Target, a YhcN/YlaJ family sporulation lipoprotein from Evansella (possibly just one domain): MRSARTAIIFFMAVISLIGGCQTNDANQGAFGSTQEPVYAEVPQQDAKRMKEELERMKEVDAVTAVQIDNEVYITLTVTGFDRLFLKKIRKGAHERAKKLNQDAVVHVSTDKKINRDLSRLESSVNDRTITKEELKKKLDKADKDMKG

Starting nanobody, numbered sequentially rather than by an antibody scheme: DVQLVESGGGLVQAGGSLRVSCAASGRTSSIAAMGWFRQAPGKEREFVAAIRVYFGSTYYADSVKGRFTISRDSAKNTVYLQMNSLKPEDTAVYYCAAIVRYLLSGDYKAEDADYWGQGTQVTVSS

Folding the sequences together gives this model.
């Protein structure tokens, strides 16, 4: 049991499995149009759980949810007959989402422009075609657009 | 729970400057925004400034915009309010606030704050 020998073998195996020294270049990945150039996964655990929970609300037609670290951004598409109660619906949704993770910072909007922006971000996150840094920049803009 | 401790209040002449600070402790990971409200004698508590913890974005009441600057030291969980060009009408008790229930539907209001400090007096003399 030699840790130095094991480390060398592990390192060589990792290089071989990931396509060697010349194919693990991040620049090649972004330039070469392969699935490897896609960015690191941005975890969406809370966004996914909260989306599923909020989709159970009878007043809600659709839910979009995007997460960065502890910040979860949610938009609700609300039925036409329930639009008079939007603030109450947003508050109820926030409470239901917080029950799933009390430490999360949850933002809820019913704004259509915010929903379009977040739907694009949700797709980009799921397809891993956006960096965490760019996601943060775009969520910062969405946060400001929510007039917070 | 979150505890907020203000410091740095005092007496200052009109045109002067003062910095107040607020240290947060406890369950701080759930804080969406921290900020300052103030209450002058006989008036309701009014919004002054806030900072979004995650993004660092800042927001100001129109009455203080350009004169006051809010900032945060993330390592110390502390927010600062630098108050320049002070006027007698800035005289108030300044309260630190933390917002964990972040419902983005309008301006920051006192009812949106979930935790409060005990306040620090700022007095601006003529």
């Amino acid at each position: 049991m030699r840790s130095a020998r094991t480390a060398i073998i592990f390192f060589m195996a990792v290089i071989s499995l990931i396509g060697g020294c010349q194919t693990n270049d991040a620049n090649q990945g972004a330039f070469g149009s392969t699935q490897e150039p896609v960015y690191a996964e941005v975890p969406q655990q809370d966004a996914k759980r909260m989306k599923e929970e909020l989709e159970r609300m009878k007043e809600v037609d659709a839910v979009t949810a995007v997460q960065i670290d502890n910040e979860v951004y949610i938009t609700l598409t609300v039925t036409g007959f329930d639009r008079l109660f939007l603030k109450k619906i947003r508050k109820g949704a926030h409470e239901r989402a917080k029950k799933l993770n009390q430490d999360a910072v949850v933002h809820v909007s019913t704004d259509k422009k915010i929903n379009r922006d977040l739907s694009r971000l949700e797709s980009s996150v799921n397809d891993r075609t956006i960096t965490k840094e760019e996601l943060k920049k775009k969520l910062d803009k969405a946060d400001k657009d929510m007039k917070g | 729970d979150v505890q907020l401790v203000e410091s740095g209040g005092g007496l200052v002449q009109a045109g002067g400057s003062l910095r107040v600070s607020c240290a947060a402790s406890g369950r701080t990971s759930s804080i969406a925004a921290m900020g300052w409200f103030r209450q002058a004698p006989g008036k309701e508590r009014e919004f002054v400034a806030a900072i979004r913890v995650y993004f660092g974005s800042t927001y100001y009441a129109d009455s203080v915009k350009g004169r006051f600057t809010i900032s945060r030291d993330s390592a110390k969980n502390t927010v600062y309010l630098q108050m320049n060009s002070l006027k007698p009408e800035d005289t108030a008790v300044y309260y630190c606030a933390a917002i964990v229930r972040y419902l983005l539907s309008g301006d920051y209001k006192a009812e949106d704050a979930d935790y409060w400090g005990q306040g620090t007096q700022v007095t601006v003399s003529s």

The site spans target strands carrying Glu71, Tyr73 and Val105 to Val108, neighbouring loops, and helical stretches from Lys87 to Lys98 and Lys136 to Lys147. The nanobody's CDR1 meets the loops, CDR2 reaches from the strands to the later helix, and CDR3 touches both helical stretches. All structures and binding effects here are predicted from modelled interfaces, not measured. Each trial modifies the best design so far, which I call the template.

Upon Phe55→His in CDR2, the complex is predicted to form far less readily. The binder's Phe55 lies against the target's Tyr73, Leu139, Lys136, Asp140 and Asp143, whereas the histidine variant has no reliable pose. A smaller, more polar ring probably suits the greasy parts of these side chains poorly.

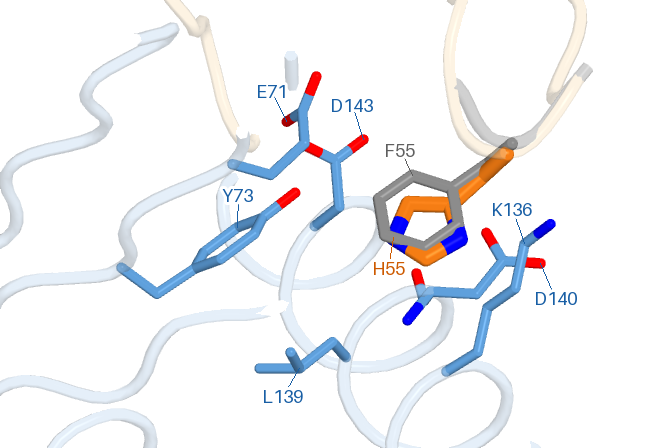
Phe55→His overlaid on the earlier pose near target Tyr73 and Leu139, with the old side chain gray, the new one orange and target residues blue. Only one of the repeated predictions is pictured each time, with dashes for its possible hydrogen bonds; some don't hold up in repeat predictions, and the text doesn't count them.

My guess from the model is that Arg27→Gly with Phe55→Leu greatly weakens binding. The pair removes CDR1's salt bridge to the target's Asp103 along with the CDR2 ring, and no convincing complex emerges. Either loss could matter, and this trial cannot separate them.

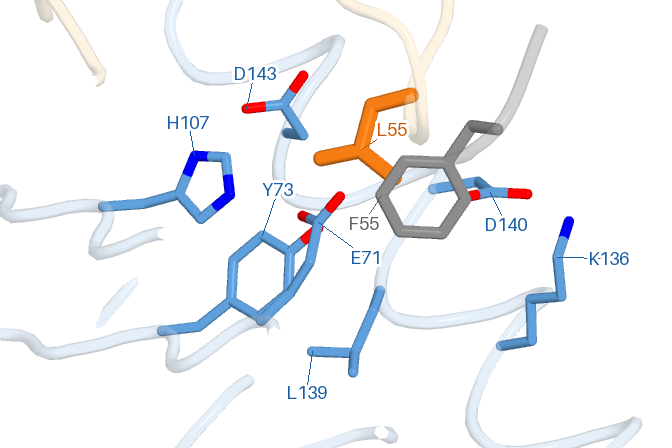
Phe55→Leu beside target Tyr73, Lys136 and Leu139.

Arg101→Ser with Tyr102→Thr, applied to CDR3, yields a tighter predicted binder. Arg101 rests on the target's His94, which serine only grazes. Thr102 keeps tyrosine's packing on target His107 and adds hydrogen bonding to the backbone of Val106 and His107. The binder's Tyr59 and Leu103 also gain contact with target Lys147 and Arg90, respectively. Smaller side chains may let the loop settle against the strand, though neither substitution can take the credit alone. Both enter the template.

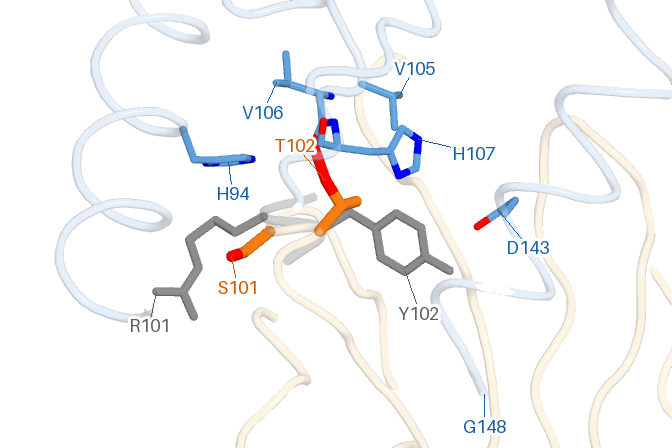
Arg101→Ser and Tyr102→Thr near target His94, Val106 and His107.

The variant with Tyr54→Ser and Ser101→Leu shows a large predicted affinity loss. In CDR2, Tyr54 covers the target's Ile68, Asp69, Glu71 and Lys136 and hydrogen-bonds to Asp69, while Ser101 contributes little contact. The variant cannot be placed with confidence. I suspect the missing ring, but leucine may also crowd CDR3.

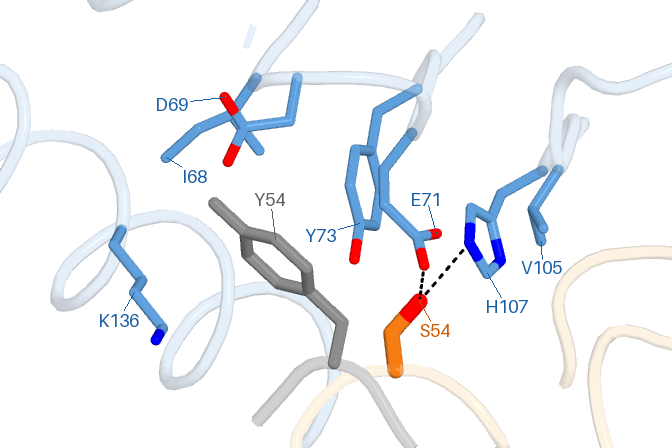
Tyr54→Ser near target Ile68, Asp69, Glu71 and Lys136.

Computationally, the binder carrying Ala32→Tyr and Thr102→Pro binds comparably to the template. Where CDR1's alanine only brushes the target's Val105, tyrosine packs on Val105, His107 and Asp143 and hydrogen-bonds to Asp143. Proline, however, gives up threonine's bonds to the strand. Gain and loss may cancel, and the template stays.

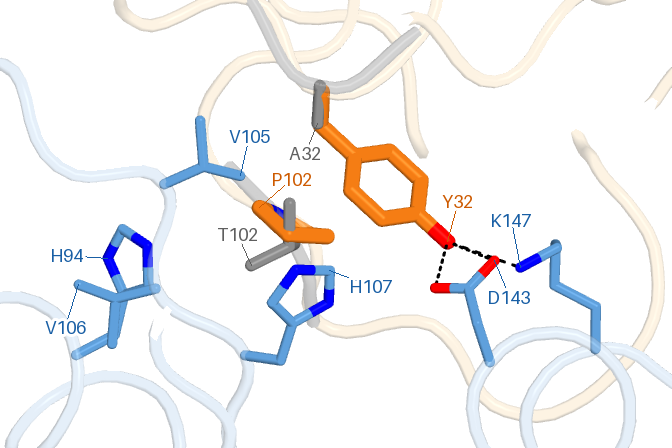
Ala32→Tyr and Thr102→Pro around target Val105, His107 and Asp143.

With Gly106→Arg in CDR3, the modelled complex forms about as readily. Glycine's backbone hydrogen bond with the target's Lys147 disappears, and arginine merely skims Met146 and Gly148. That bond seems dispensable, and the added charge finds no partner.

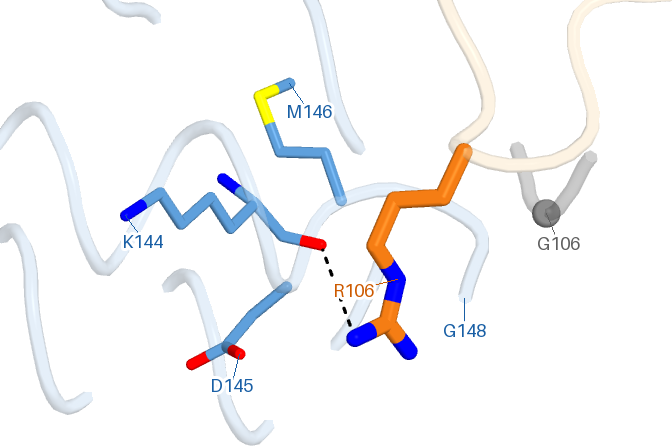
Gly106→Arg near target Met146 and Gly148, with the old binder overlaid on the new pose.

I expect Ser57→Leu in CDR2 to weaken binding sharply. Serine hydrogen-bonds to the target's Asp140, whereas leucine presses against Asp140 and Lys144. Farther away, the binder's Leu103 loses its packing on target Lys91 and His94. A bulky hydrophobe on this charged patch may shift the whole binder.

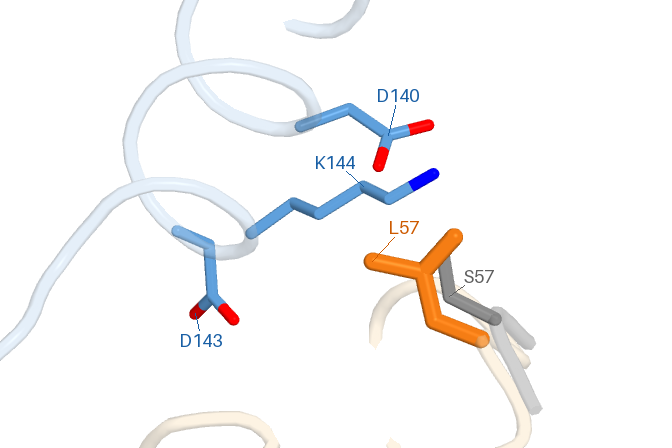
Ser57→Leu beside target Asp140 and Lys144.

Putting Ser57→Asn into the template yields an equivalent predicted binder. Asparagine keeps the hydrogen bond to the target's Asp140, although some nearby packing slips, including the binder's Phe55 on target Tyr73. A modest polar group appears acceptable here.

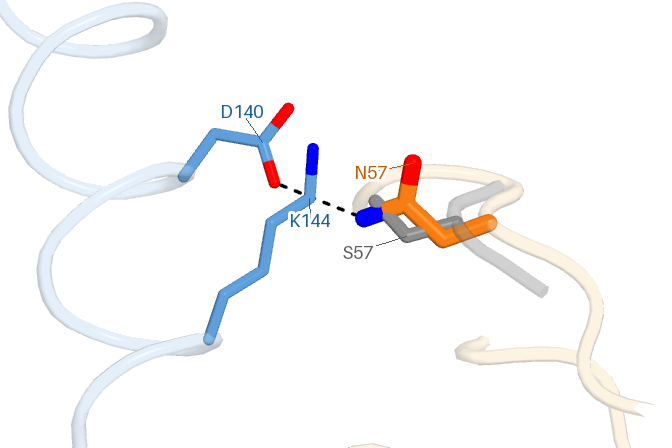
Ser57→Asn beside target Asp140 and Lys144.

For Gly106→Tyr, the prediction is affinity parity. Tyrosine also forfeits the backbone bond to the target's Lys147 and makes only glancing contact there. This position apparently has room for large side chains but little use for them.

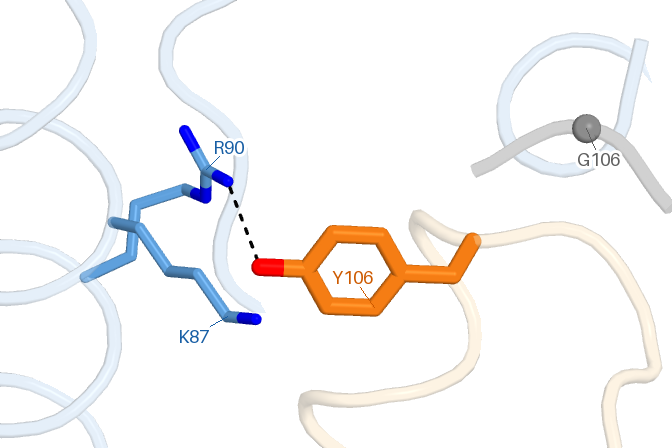
Gly106→Tyr with target Lys87 and Arg90, the old binder overlaid on the new pose.

In the model, the binder carrying Ser57→Thr binds much like the template. Threonine drops the hydrogen bond to the target's Asp140 and rests on Lys144 instead. So losing that bond is unlikely to explain leucine's result by itself. Being small and polar seems to matter more.

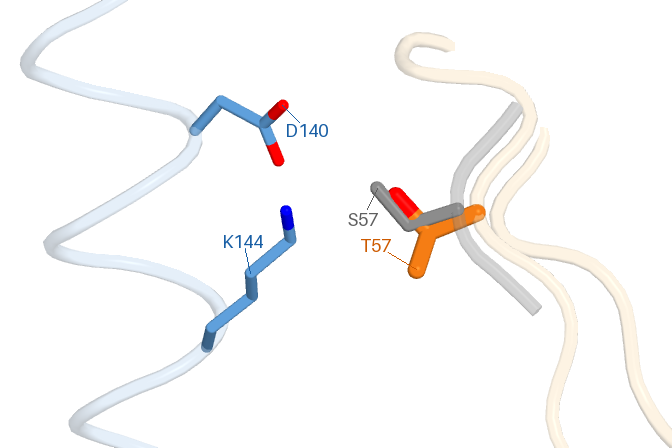
Ser57→Thr beside target Asp140 and Lys144.

Upon Tyr54→Gln, the complex is expected to form much less readily. Glutamine still hydrogen-bonds to the target's Asp69 and touches Ile68 and Glu71, and its backbone bonds to Lys136. But the packing on Asp69 and Lys136 is gone, as is the bond from the binder's Arg52 to target His107. With this substitution isolated, I infer that polar bonds cannot replace the broad, rigid ring.

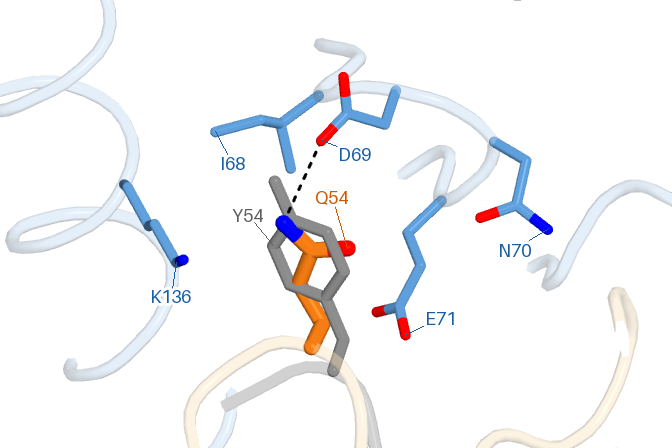
Tyr54→Gln among target Ile68, Asp69, Glu71 and Lys136.

My guess from the computation is that Val100→Asp leaves binding essentially unchanged. Both residues sit at the fringe of the CDR3 interface, scarcely reaching the target's His94. The binder's Leu103 and Leu104 lose some packing without evident cost, and the new charge forms no salt bridge.

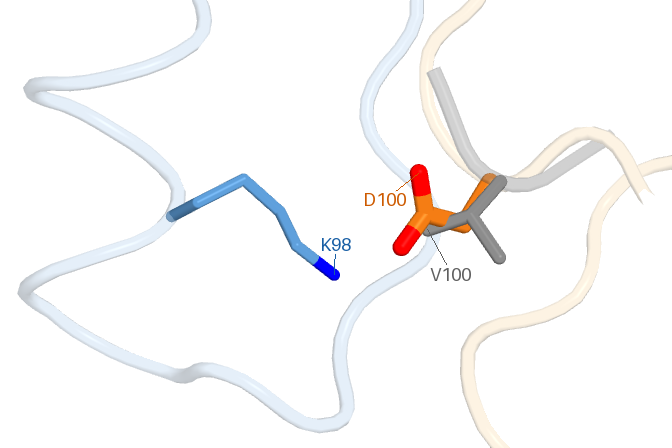
Val100→Asp with target Lys98.

Ser30→Ala with Tyr54→Asp yields a far looser predicted binder. Ser30 in CDR1 normally touches the target's Asp103, but this variant has no dependable pose to inspect. Aspartate removes the ring and would put negative charge beside target Asp69 and Glu71. That is my likelier culprit, although the alanine is not tested alone.

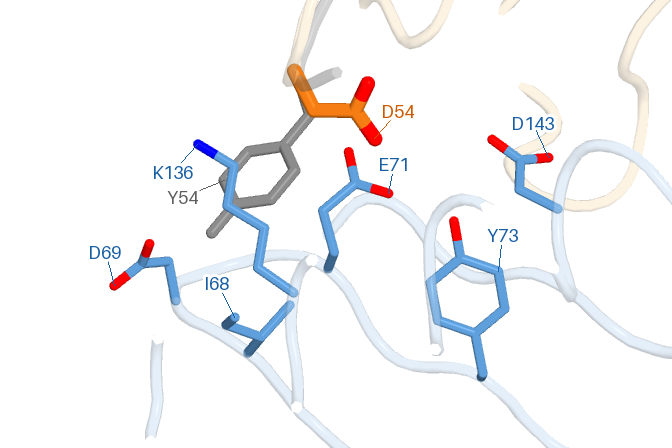
Tyr54→Asp overlaid on the earlier pose near target Asp69 and Glu71.

The variant combining Tyr54→Phe and Thr102→Ala shows a predicted affinity loss. Phenylalanine preserves tyrosine's packing but cannot hydrogen-bond to the target's Asp69. Alanine loses threonine's hold on target Val106 and His107, and the binder's neighbouring Leu103 comes off target Arg90 and Lys91. Either missing hydroxyl could contribute.

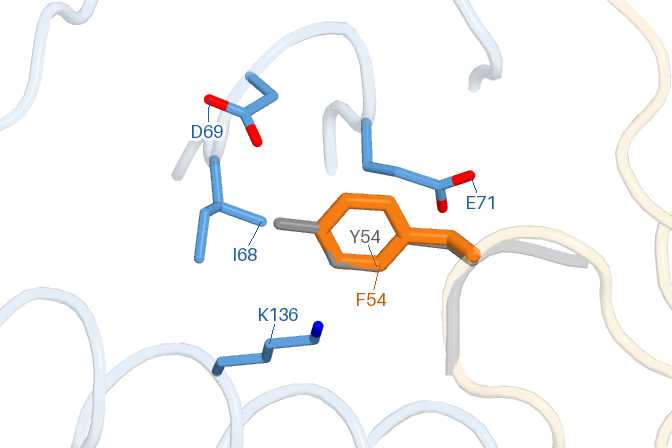
Tyr54→Phe among target Ile68, Asp69, Glu71 and Lys136.

Computationally, the binder carrying Phe55→Leu alone binds less favorably than the template. Leucine retains the target's Tyr73, Leu139 and Asp140 but no longer packs on Lys136 or Asp143. CDR1 also loses contacts with target Asn70 and Asp103, and gains elsewhere do not make up the difference. Hydrophobicity seems insufficient without phenylalanine's breadth.

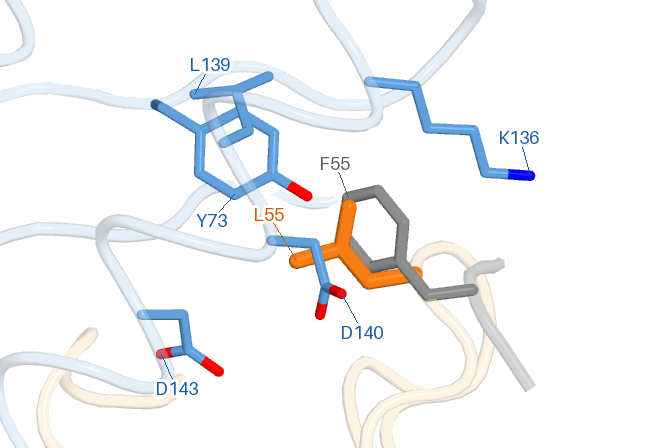
Phe55→Leu among target Tyr73, Lys136, Leu139 and Asp143.

Upon Leu103→Phe in CDR3, the complex is predicted to form more readily. Phenylalanine keeps leucine's packing on the target's Arg90, Lys91 and His94, and its backbone now hydrogen-bonds to Arg90. The binder's Thr102 gains a backbone bond with target Val108, Leu104 moves from target Lys147 to Lys87, and Glu111 forms a salt bridge with that same Lys87. A flat ring lying on long basic side chains plausibly seats the whole loop better. This becomes the template.

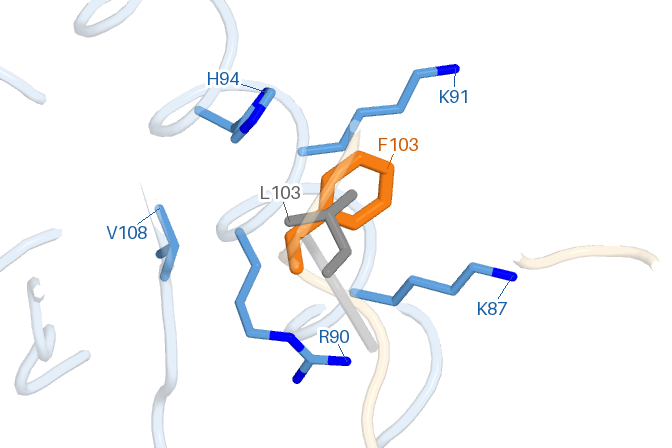
Leu103→Phe against target Arg90, Lys91 and His94.

I expect Ala32→Trp to weaken binding greatly. Tryptophan packs on the target's Val105, which alanine hardly reaches, but the salt bridge from the binder's Glu111 to target Lys87 is lost. The contacts do not fully explain so large a drop. Tyrosine was accommodated here in a different background, so tryptophan may be too wide, and it lacks tyrosine's bond to target Asp143.

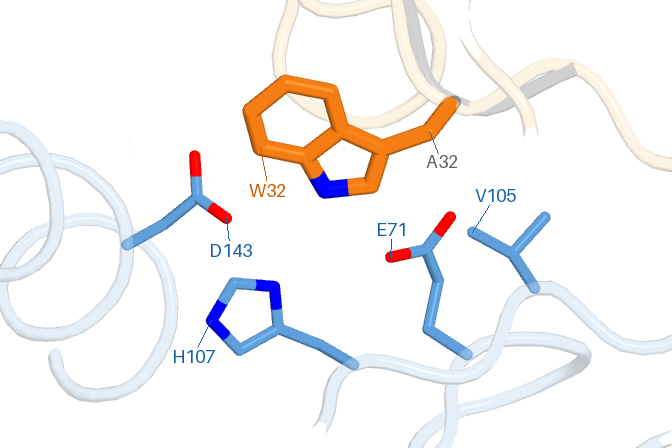
Ala32→Trp near target Val105, His107 and Asp143.

Arg52→Thr with Tyr54→Phe, applied to CDR2, yields a binder predicted to match the template. Arginine makes salt bridges with the target's Glu71 and Asp143 and hydrogen bonds to Tyr73 and His107, all of which threonine loses. Phenylalanine stays on target Ile68, Glu71 and Lys136 without the Asp69 bond. The binder's Val100 gains a backbone bond to target His94, but the contacts hardly explain the parity. Perhaps the cost of stripping water from arginine offsets much of what its bonds earn. Neither substitution is kept.

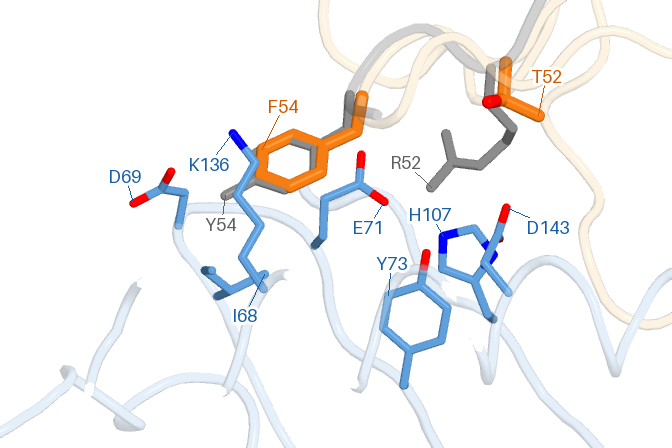
Arg52→Thr and Tyr54→Phe near target Asp69, Glu71, Tyr73 and Asp143.

The best design overall carries Arg101→Ser, Tyr102→Thr and Leu103→Phe. It has a confidently modelled interface and is predicted to bind far better than the starting nanobody: DVQLVESGGGLVQAGGSLRVSCAASGRTSSIAAMGWFRQAPGKEREFVAAIRVYFGSTYYADSVKGRFTISRDSAKNTVYLQMNSLKPEDTAVYYCAAIVSTFLSGDYKAEDADYWGQGTQVTVSS

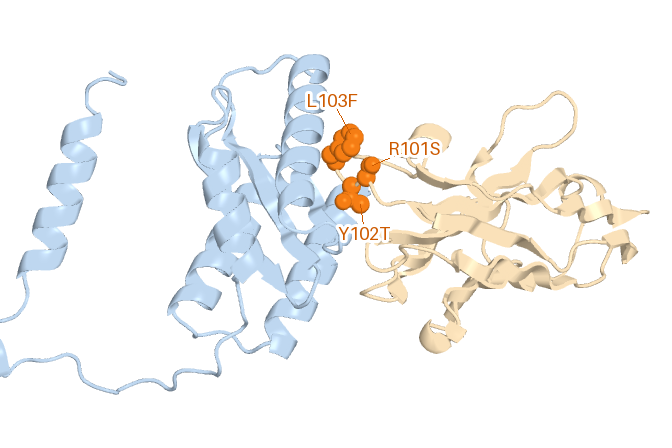
The final complex, with the target pale blue, the binder pale orange and the changed side chains as orange spheres.

For this target, the predictions favor aromatic rings at binder positions 54 and 55, covering the target's Ile68 to Tyr73 region and the helix around Lys136 and Leu139. Phenylalanine does best among the residues tried at 55, while the hydroxyl at 54 looks dispensable in at least one background. In CDR3, they favor serine and threonine together at 101 and 102, with threonine bonding to the target's strand, followed by phenylalanine at 103 on target Arg90, Lys91 and His94. The final model also has salt bridges from the binder's Arg27 to target Asp103 and from Glu111 to target Lys87, though neither is tested alone.

Binder position 57 is best kept small and polar, positions 100 and 106 tolerate the changes tried without benefit, and Arg52 appears less essential than its contacts suggest. The predictions argue against nonaromatic residues at 54, histidine or leucine at 55, leucine at 57 and tryptophan at 32.